The binder covers a surface of loops and short stretches of helix on a PTS EIIA type-2 domain-containing protein from Staphylococcus. Hydrophobic side chains lie there alongside histidines, a tyrosine and charged groups.

Target: MSHLFSKESVFVSNATSKEEVFAEVSEALIKSGVVKENFLEHVLEREKNYPTAISLANISKAYPNVAIPHTEPEFVNNTKIVPVKLTNSLVFQNMSSPHKDITVDFLFVILNADKASQVHLLSDLVAFFETQDKDALAEFFTLTDTDAIYDYLQANFKF

The binder is a nanobody, whose binding loops are called CDR1, CDR2 and CDR3.

Starting design: EVQLVESGGGLVQPGGSLRLSCAASGRIDRDYVMAWFRQAPGQEREFVAGILLVLNVTLYADSVRGRFTNSRDNSKNTLYLQMNSLRAEDTAVYYCAAVGPGFYYISPKPSDYDYWGQGTLVTVSS

Here is the predicted structure of the unmutated complex.
């Protein structure tokens, strides 16, 4: 059931800025045909104008802050969620207070290719955060092996 | 089909308070964004406040931050706007709006919202 994740679209990044990690991930997604050639410029522009970083502390204080970068469906070829572990905490702007900085340790890039259908990608992801064993998911956020990240999601994301 | 009905508008003196309600009928679930907009005579609709339901994240226009509070009560289908320290420039018709599913951003642009209520008038006058 978890066709939203693929082994080739899971990343661990040593980037030191959000622009660097967006470029790194976008280059890989363009090469694999998951997104269109102009994806990077549009996801950067959207993140600048509409920041996506959030705290998960209301679910568990053990969870890191995350960002959920995304852009319009016209720049996406395949519907996917792309996990990106950050080995350096990166500064993003807070979704609920865009003038305030927040550091994140993990990204979930939300790729929706379908303009016309009801797509529940974000609510399914949040339900996953809410329903997992909290110790196990906190440990998941510390993984730095792309196969381990993929395996956990494939086994436990049941939406 | 989502239908939105605002209530709670009225006449209030400067410094006063009002609580607006937006009752949603039909299916609004966690995959929706709901927002308040307002329109003064001769002006375009302007963003006031919004909430991304799945994350319970709120965003406020700078002009109302600290004075207005978005909230949901025990009902997932009713959005409230508590308006405190009201000023003459808050006089407007207030609209509830919604968009979803699959729209994951609290947008300040009226054109991004698919569903609109009829509006409720707030007048702040001495």
């Amino acid at each position: 059931m978890s066709h939203l994740f693929s082994k080739e679209s899971v990343f661990v990044s040593n980037a030191t800025s959000k622009e660097e990690v967006f470029a790194e991930v976008s280059e890989a997604l363009i090469k694999s045909g998951v997104v269109k050639e102009n994806f990077l410029e549009h996801v950067l522009e959207r993140e600048k104008n509409y920041p996506t970083a959030i705290s998960l502390a209301n679910i568990s204080k053990a969870y890191p802050n995350v960002a959920i970068p995304h852009t319009e469906p016209e720049f996406v070829n395949n519907t996917k969620i792309v996990p990106v572990k950050l080995t350096n905490s990166l500064v993003f702007q807070n979704m609920s207070s865009p003038h305030k900085d927040i550091t994140v340790d993990f990204l979930f890039v939300i790729l929706n290719a379908d303009k016309a259908s009801q797509v529940h990608l974000l609510s399914d992801l949040v339900a996953f955060f809410e329903t997992q064993d909290k110790d196990a998911l906190a440990e998941f956020f510390t993984l730095t092996d792309t196969d381990a990240i993929y395996d956990y999601l494939q086994a436990n994301f049941k939406f | 089909e989502v239908q939105l009905v605002e209530s709670g508008g009225g006449l209030v003196q400067p410094g006063g308070s009002l609580r607006l309600s937006c009752a949603a009928s039909g299916r609004i679930d966690r995959d929706y964004v709901m927002a308040w907009f307002r329109q003064a005579p001769g002006q375009e609709r302007e963003f006031v406040a919004g909430i991304l339901l799945v994350l319970n994240v709120t965003l406020y226009a700078d002009s109302v931050r600290g004075r207005f509070t978005n909230s949901r009560d025990n009902s997932k289908n009713t959005l409230y706007l508590q308006m405190n320290s009201l000023r003459a420039e808050d006089t407007a018709v207030y609209y509830c709006a919604a968009v979803g599913p699959g729209f994951y951003y609290i947008s300040p642009k009226p054109s991004d919202y698919d569903y609109w209520g009829q509006g409720t008038l707030v007048t702040v006058s001495s």

Residues are numbered sequentially along each chain, without an antibody scheme. Initially, CDR1 makes polar contacts with target His120, Ser123 and Glu130. CDR2 covers a largely hydrophobic target patch including Met95, Leu122 and Val126, while CDR3 reaches target Tyr50 and His70.

Every structure, and every verdict on whether a swap strengthens, weakens or maintains binding, is a computational prediction rather than a measurement. Each mutant is built on and compared with the reference, the best design so far.

## Mutant 1: L52Y/K109L

Leu52 in CDR2 rests on target Met95, while Lys109 in CDR3 grazes target Tyr50. The pair of swaps is disfavored by the calculation. Tyr52 lies against target Leu122 instead, and binder Leu55 loses target Val126. The bulkier ring may disturb CDR2 packing, though neither swap is tested alone.

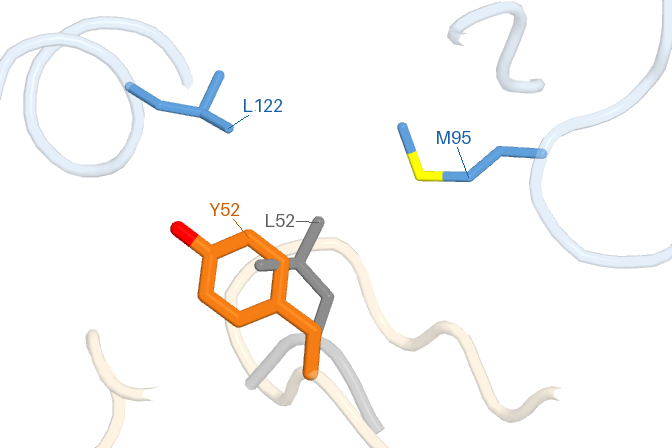
L52Y near target Met95 and Leu122, with the old side chain gray, the new one orange and target residues blue. In every panel, a dashed line is a polar contact in that particular model; the discussion ignores those that don't recur across predictions.

## Mutant 2: G102Y

Gly102 in CDR3 has only marginal contact with target Val119. Tyrosine here leaves predicted binding about the same, so the reference is unchanged. The ring meets target Pro73, but the pose shifts: binder Asp29 replaces Asp31 in hydrogen bonding to target His120, and CDR2 loses some packing. Gains and losses may cancel.

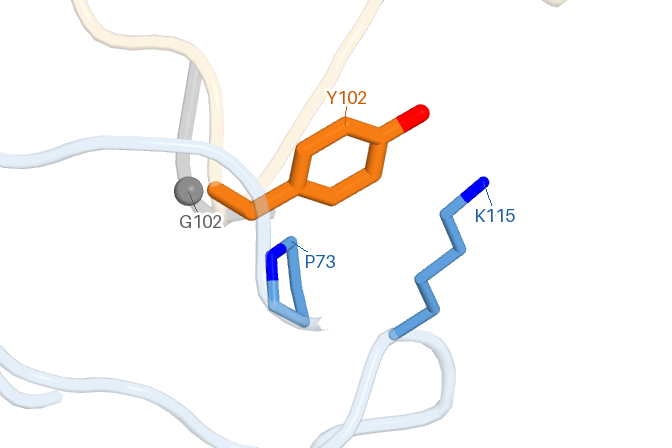
G102Y near target Pro73 and Lys115, with the old binder laid onto the new pose.

## Mutant 3: Y105V

Tyr105 in CDR3 leans on target Tyr50. The calculation is essentially indifferent to this swap, and the reference stands. Valine keeps the contact, suggesting that it does not require an aromatic ring.

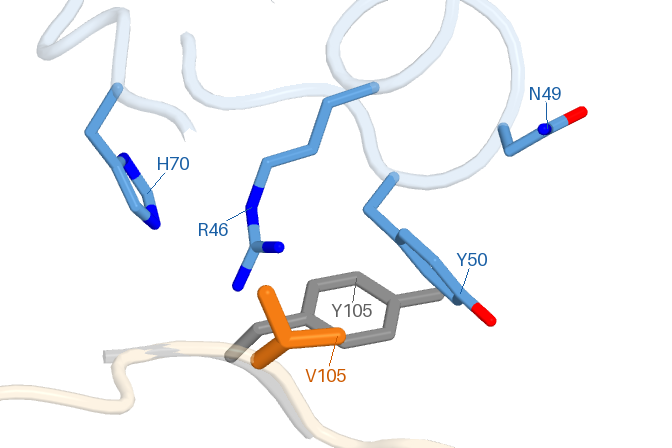
Y105V among target Arg46, Asn49, Tyr50 and His70.

## Mutant 4: V54W

Val54 in CDR2 sits against the helical target residues Leu122, Ser123 and Val126. The mutant is a far poorer predicted binder. Tryptophan reaches target Ile54 and Ile68 but leaves Ser123, and binder Leu55 loses target Val126. The large, rigid ring probably fits badly despite its added reach.

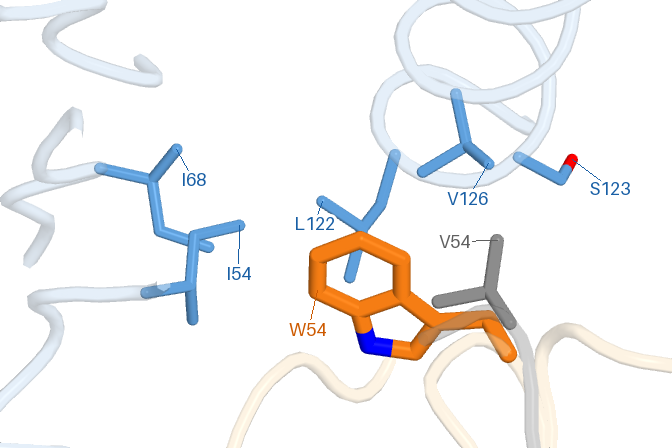
V54W with target Ile54, Ile68, Leu122, Ser123 and Val126.

## Mutant 5: V99I/K109L

In CDR3, Val99 has no lasting target contact and Lys109 only brushes target Tyr50. Together the swaps are expected neither to help nor to hurt, and they are not kept. Binder Asp31 gains a hydrogen bond to the backbone of target Ser123, but neither new side chain engages the target, which may explain the indifference.

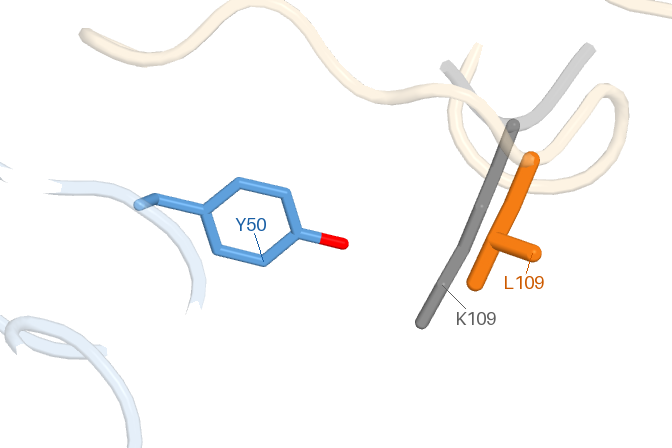
K109L beside target Tyr50.

## Mutant 6: G102Y/Y105I

Binder Gly102 scarcely reaches target Val119, and binder Tyr105 rests on target Tyr50. This combination is predicted to bind better and becomes the reference. Tyr102 now lies against target Pro73, Asn112 and Lys115, while Ile105 fits among target Arg46, Tyr50 and His70. CDR1 also gains hydrogen bonds. Since G102Y alone is neutral, the gain appears to need Ile105, whose compact shape may pack well itself or help Tyr102 settle.

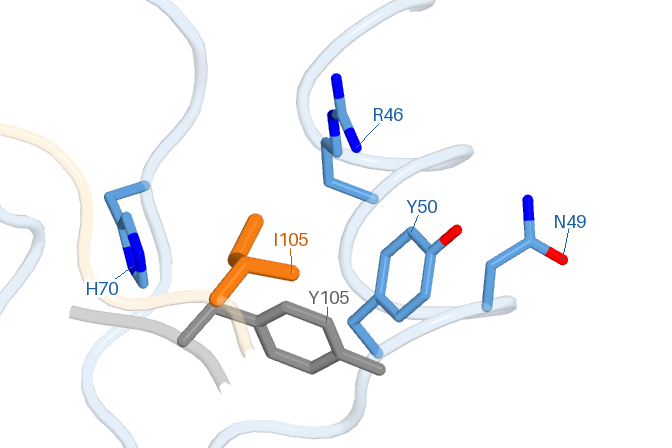
Y105I among target Arg46, Asn49, Tyr50 and His70.

## Mutant 7: P108Y

Pro108 in CDR3 contacts target Tyr50. The calculation favors the swap, which is carried forward. Tyr108 itself hardly meets Tyr50, but neighboring binder Ser107 gains a hydrogen bond to it. Removing proline's backbone constraint may let the loop position that serine better.

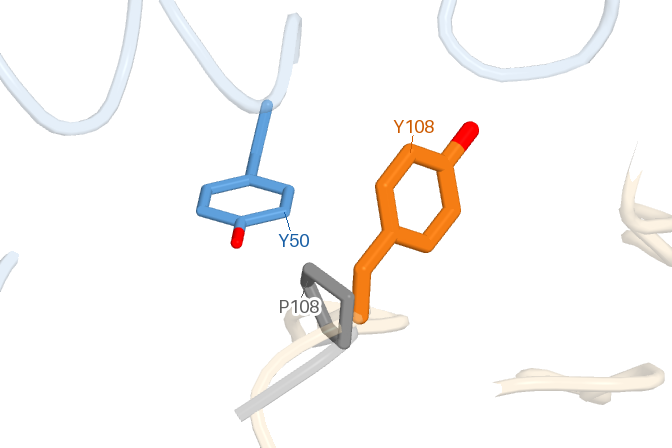
P108Y beside target Tyr50.

## Mutant 8: Y102W/D114W

Binder Tyr102 contacts target Pro73, Asn112 and Lys115, and Asp114 in CDR3 skims that same lysine. These swaps are expected to hurt. Trp102 touches target Pro73 and Ser117, while Trp114 finds no stable partner. The salt bridge from binder Asp112 to target Arg46 disappears, as does the backbone hydrogen bond from binder Tyr104 to target His70. The added bulk plausibly unsettles CDR3.

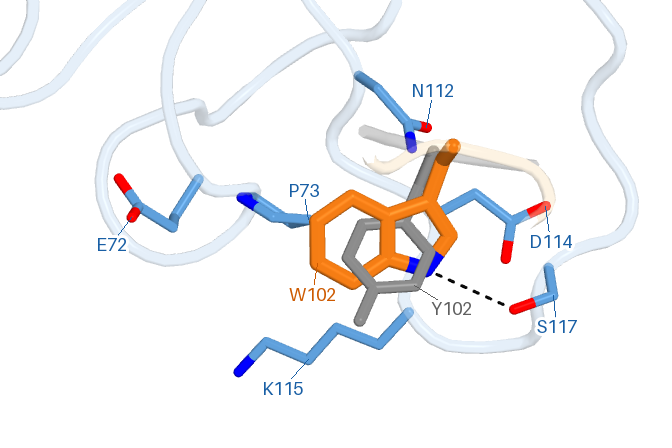
Y102W with target Pro73, Asn112, Lys115 and Ser117.

## Mutant 9: I105Y/S107E

Binder Ile105 nestles among target Arg46, Tyr50 and His70, and binder Ser107 hydrogen bonds to Tyr50. The mutant is predicted to bind far worse. Tyr105 keeps only Arg46, and Glu107 loses the hydrogen bond without forming a salt bridge to that arginine. Larger side chains may crowd this site, but the blame cannot be divided between them.

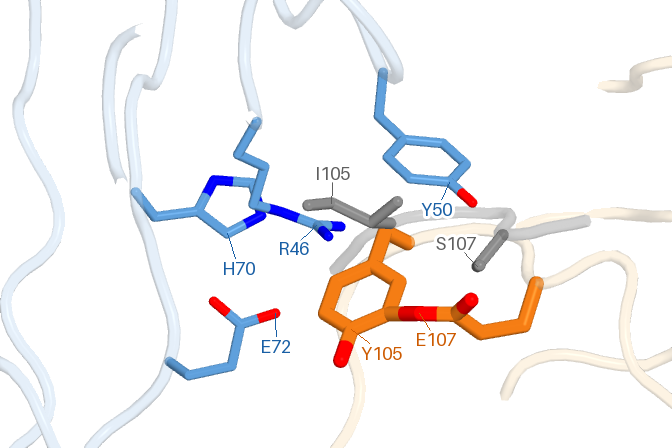
I105Y/S107E with target Arg46, Tyr50, His70 and Glu72.

## Mutant 10: Y104L

Tyr104 in CDR3 lies against target His70, Ile110 and Leu122. Its backbone hydrogen bonds to His70, and its hydroxyl to the backbone of Leu122. Leucine makes a poorer predicted binder. It keeps the His70 bond and much of the packing, but loses Ile110 and the bond to Leu122. Tyrosine's reach and polar tip probably matter.

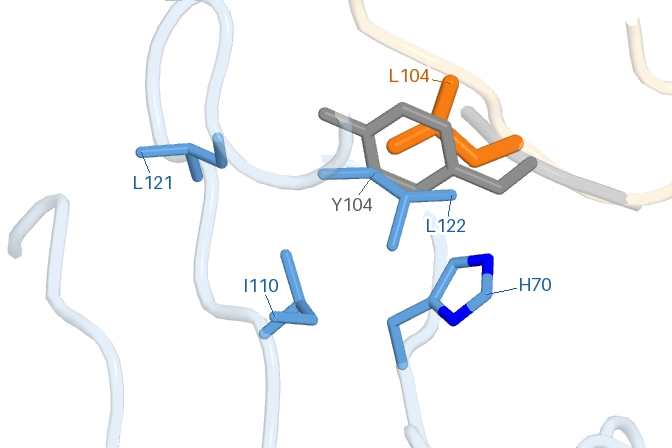
Y104L with target His70, Ile110, Leu121 and Leu122.

## Mutant 11: R27Y/Y102V

Arg27 in CDR1 has no persistent target contact, whereas binder Tyr102 spans target Pro73, Asn112 and Lys115. The calculation disfavors this pair. Tyr27 stays unengaged, Val102 retains only Pro73, and CDR3 loses its polar links to target His70 and Arg46. Valine is probably too short, although a cost from R27Y cannot be excluded.

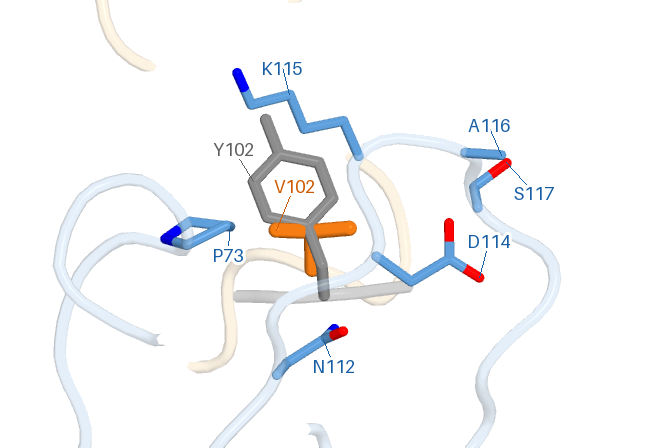
Y102V near target Pro73, Asn112 and Lys115.

## Mutant 12: D31S/S107Y

Asp31 in CDR1 hydrogen bonds to target His120 and Ser123, as binder Ser107 does to target Tyr50. The result is a much poorer predicted binder. Ser31 just brushes Ser123, Tyr107 has no consistent contact, and the pose shifts. Removing polar anchors from separate loops at once is a likely cause.

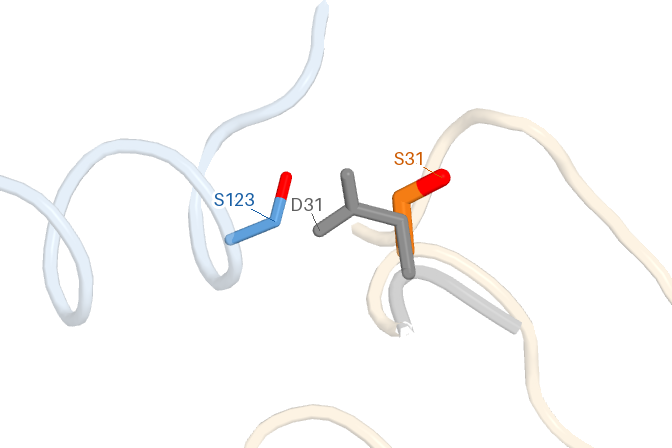
D31S near target Ser123, with the old binder laid onto the new pose.

## Mutant 13: V54L/K109L

Binder Val54 contacts target Leu122, Ser123 and Val126, while binder Lys109 grazes target Tyr50. The swaps are expected to help, and both enter the reference. Each leucine keeps its predecessor's partners. Binder Leu55 gains target Leu122, binder Pro101 gains target His120, and the backbone of binder Tyr108 hydrogen bonds to Tyr50, although CDR1 gives up some hydrogen bonds. Flexible Leu54 may fill the helical surface better, but neither swap can be credited alone.

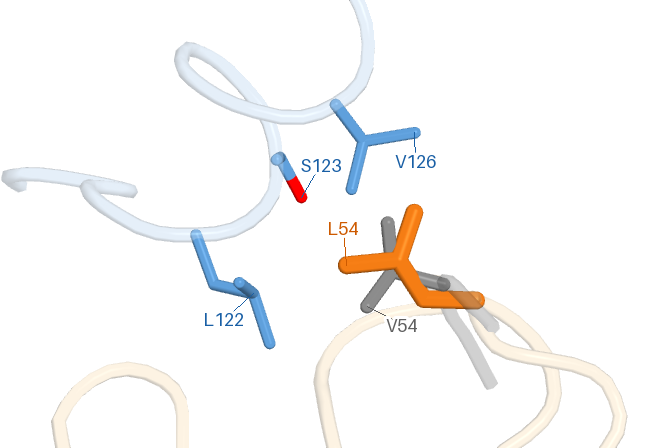
V54L against target Leu122, Ser123 and Val126.

## Mutant 14: S107G

Binder Ser107 both touches and hydrogen bonds to target Tyr50. Glycine is strongly disfavored by the calculation. The bond vanishes and little contact remains, although binder Phe103 picks up target His70 and Thr71. This single swap suggests that the serine hydroxyl is an important anchor; glycine may also loosen the loop.

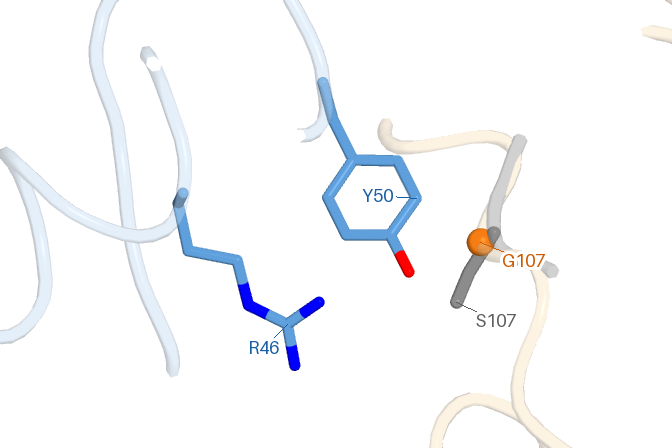
S107G near target Arg46 and Tyr50.

## Mutant 15: D29L/D31K

In CDR1, Asp29 now only skims target His120, while Asp31 hydrogen bonds to it and to target Ser123. This mutant is predicted to bind much worse. Leu29 disengages, and Lys31 rests on His120 without those bonds. A long, positive side chain seems a poor substitute for a short hydrogen bond acceptor, though D29L may contribute.

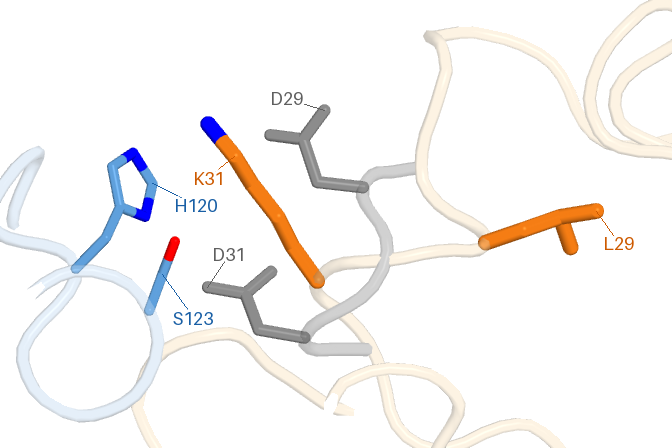
D29L/D31K near target His120 and Ser123.

## Mutant 16: L54S/D112Y

Binder Leu54 covers target Leu122, Ser123 and Val126. Asp112 in CDR3 forms a salt bridge with target Arg46 but lies near the like charge of target Glu72. Replacing both is expected to hurt. Ser54 loses Val126, and Tyr112 has no lasting contact. The lost packing and salt bridge probably outweigh any relief from repulsion.

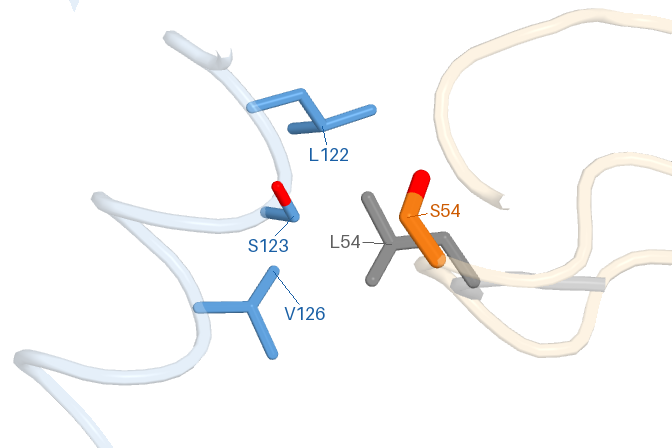
L54S with target Leu122, Ser123 and Val126.

## Mutant 17: F103Y

Phe103 in CDR3 lies against target Arg46 and Glu72. Adding a hydroxyl gives a poorer predicted binder. Tyr103 keeps Glu72 and trades packing against Arg46 for a hydrogen bond to it. These contacts do not clearly explain the decline.

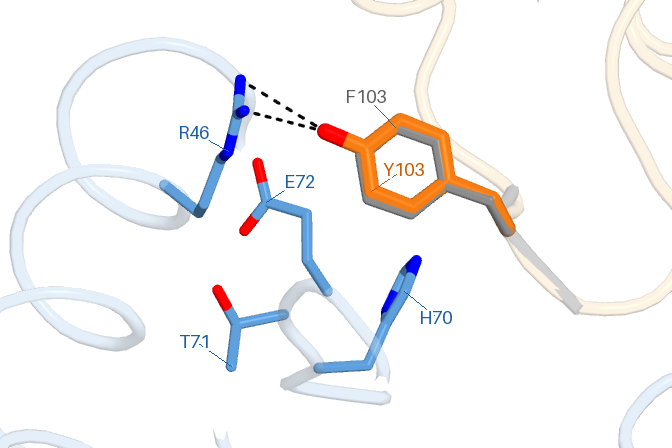
F103Y with target Arg46, His70, Thr71 and Glu72.

## Mutant 18: L54I/Y104F

Binder Leu54 rests on target Leu122, Ser123 and Val126, while binder Tyr104 touches and hydrogen bonds to target His70 and Leu122. The calculation disfavors these swaps. Binder Ile54 keeps the same partners. Phe104 adds target Ile68 and Ile110 but loses the hydrogen bonds, and binder Asp31 loses its bond to Ser123. The polar losses may be responsible, though isoleucine's different branching could also matter.

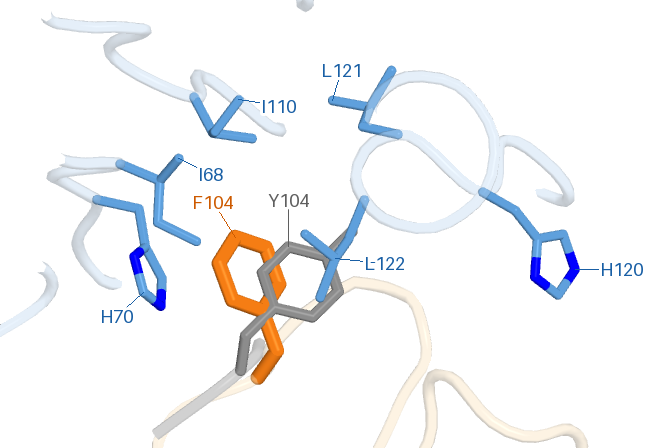
Y104F with target Ile68, His70, Ile110 and Leu122.

## The final design

The best design is mutant 13, which carries V54L/G102Y/Y105I/P108Y/K109L. It is predicted to bind far better than the start, and its interface is modelled with confidence.

Final sequence: EVQLVESGGGLVQPGGSLRLSCAASGRIDRDYVMAWFRQAPGQEREFVAGILLLLNVTLYADSVRGRFTNSRDNSKNTLYLQMNSLRAEDTAVYYCAAVGPYFYIISYLPSDYDYWGQGTLVTVSS

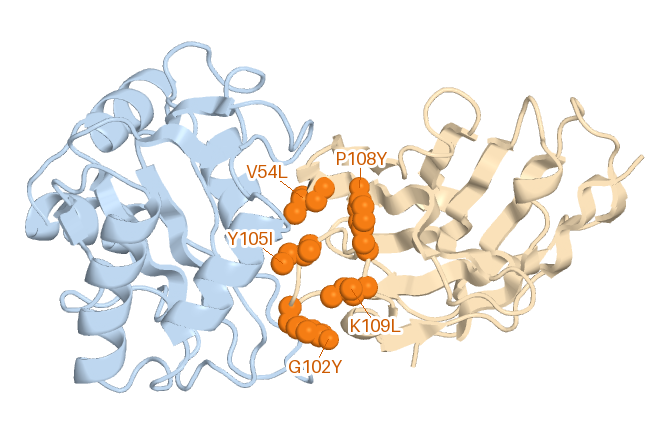
The final complex, with the target pale blue, the binder pale orange and side chains that differ from the start as orange spheres.

## What the target wants

The predictions favor hydrophobic packing held in place by well-positioned polar groups. At the target helix bearing Leu122, Ser123 and Val126, they prefer a medium aliphatic side chain such as leucine at binder position 54. Binder Leu55, Val57 and Leu59 extend this cover toward target Met95 and Pro98, while binder Asp31 supplies a short acceptor for target His120 and Ser123.

In CDR3, the favored arrangement places Tyr102 against target Pro73, Asn112 and Lys115, Phe103 against target Arg46 and Glu72, and Tyr104 between target His70 and Leu122. Around target Tyr50, it has a compact hydrophobic residue at binder position 105, serine at 107 and tyrosine rather than proline at 108. Binder Asp112 pairs with target Arg46.

The predictions argue most directly against tryptophan at binder position 54, glycine at 107, leucine at 104 and tyrosine at 103. Paired swaps also caution against replacing binder Asp31 or enlarging Ser107. Extra reach is generally not expected to pay when it costs the hydrogen bonds that anchor these loops.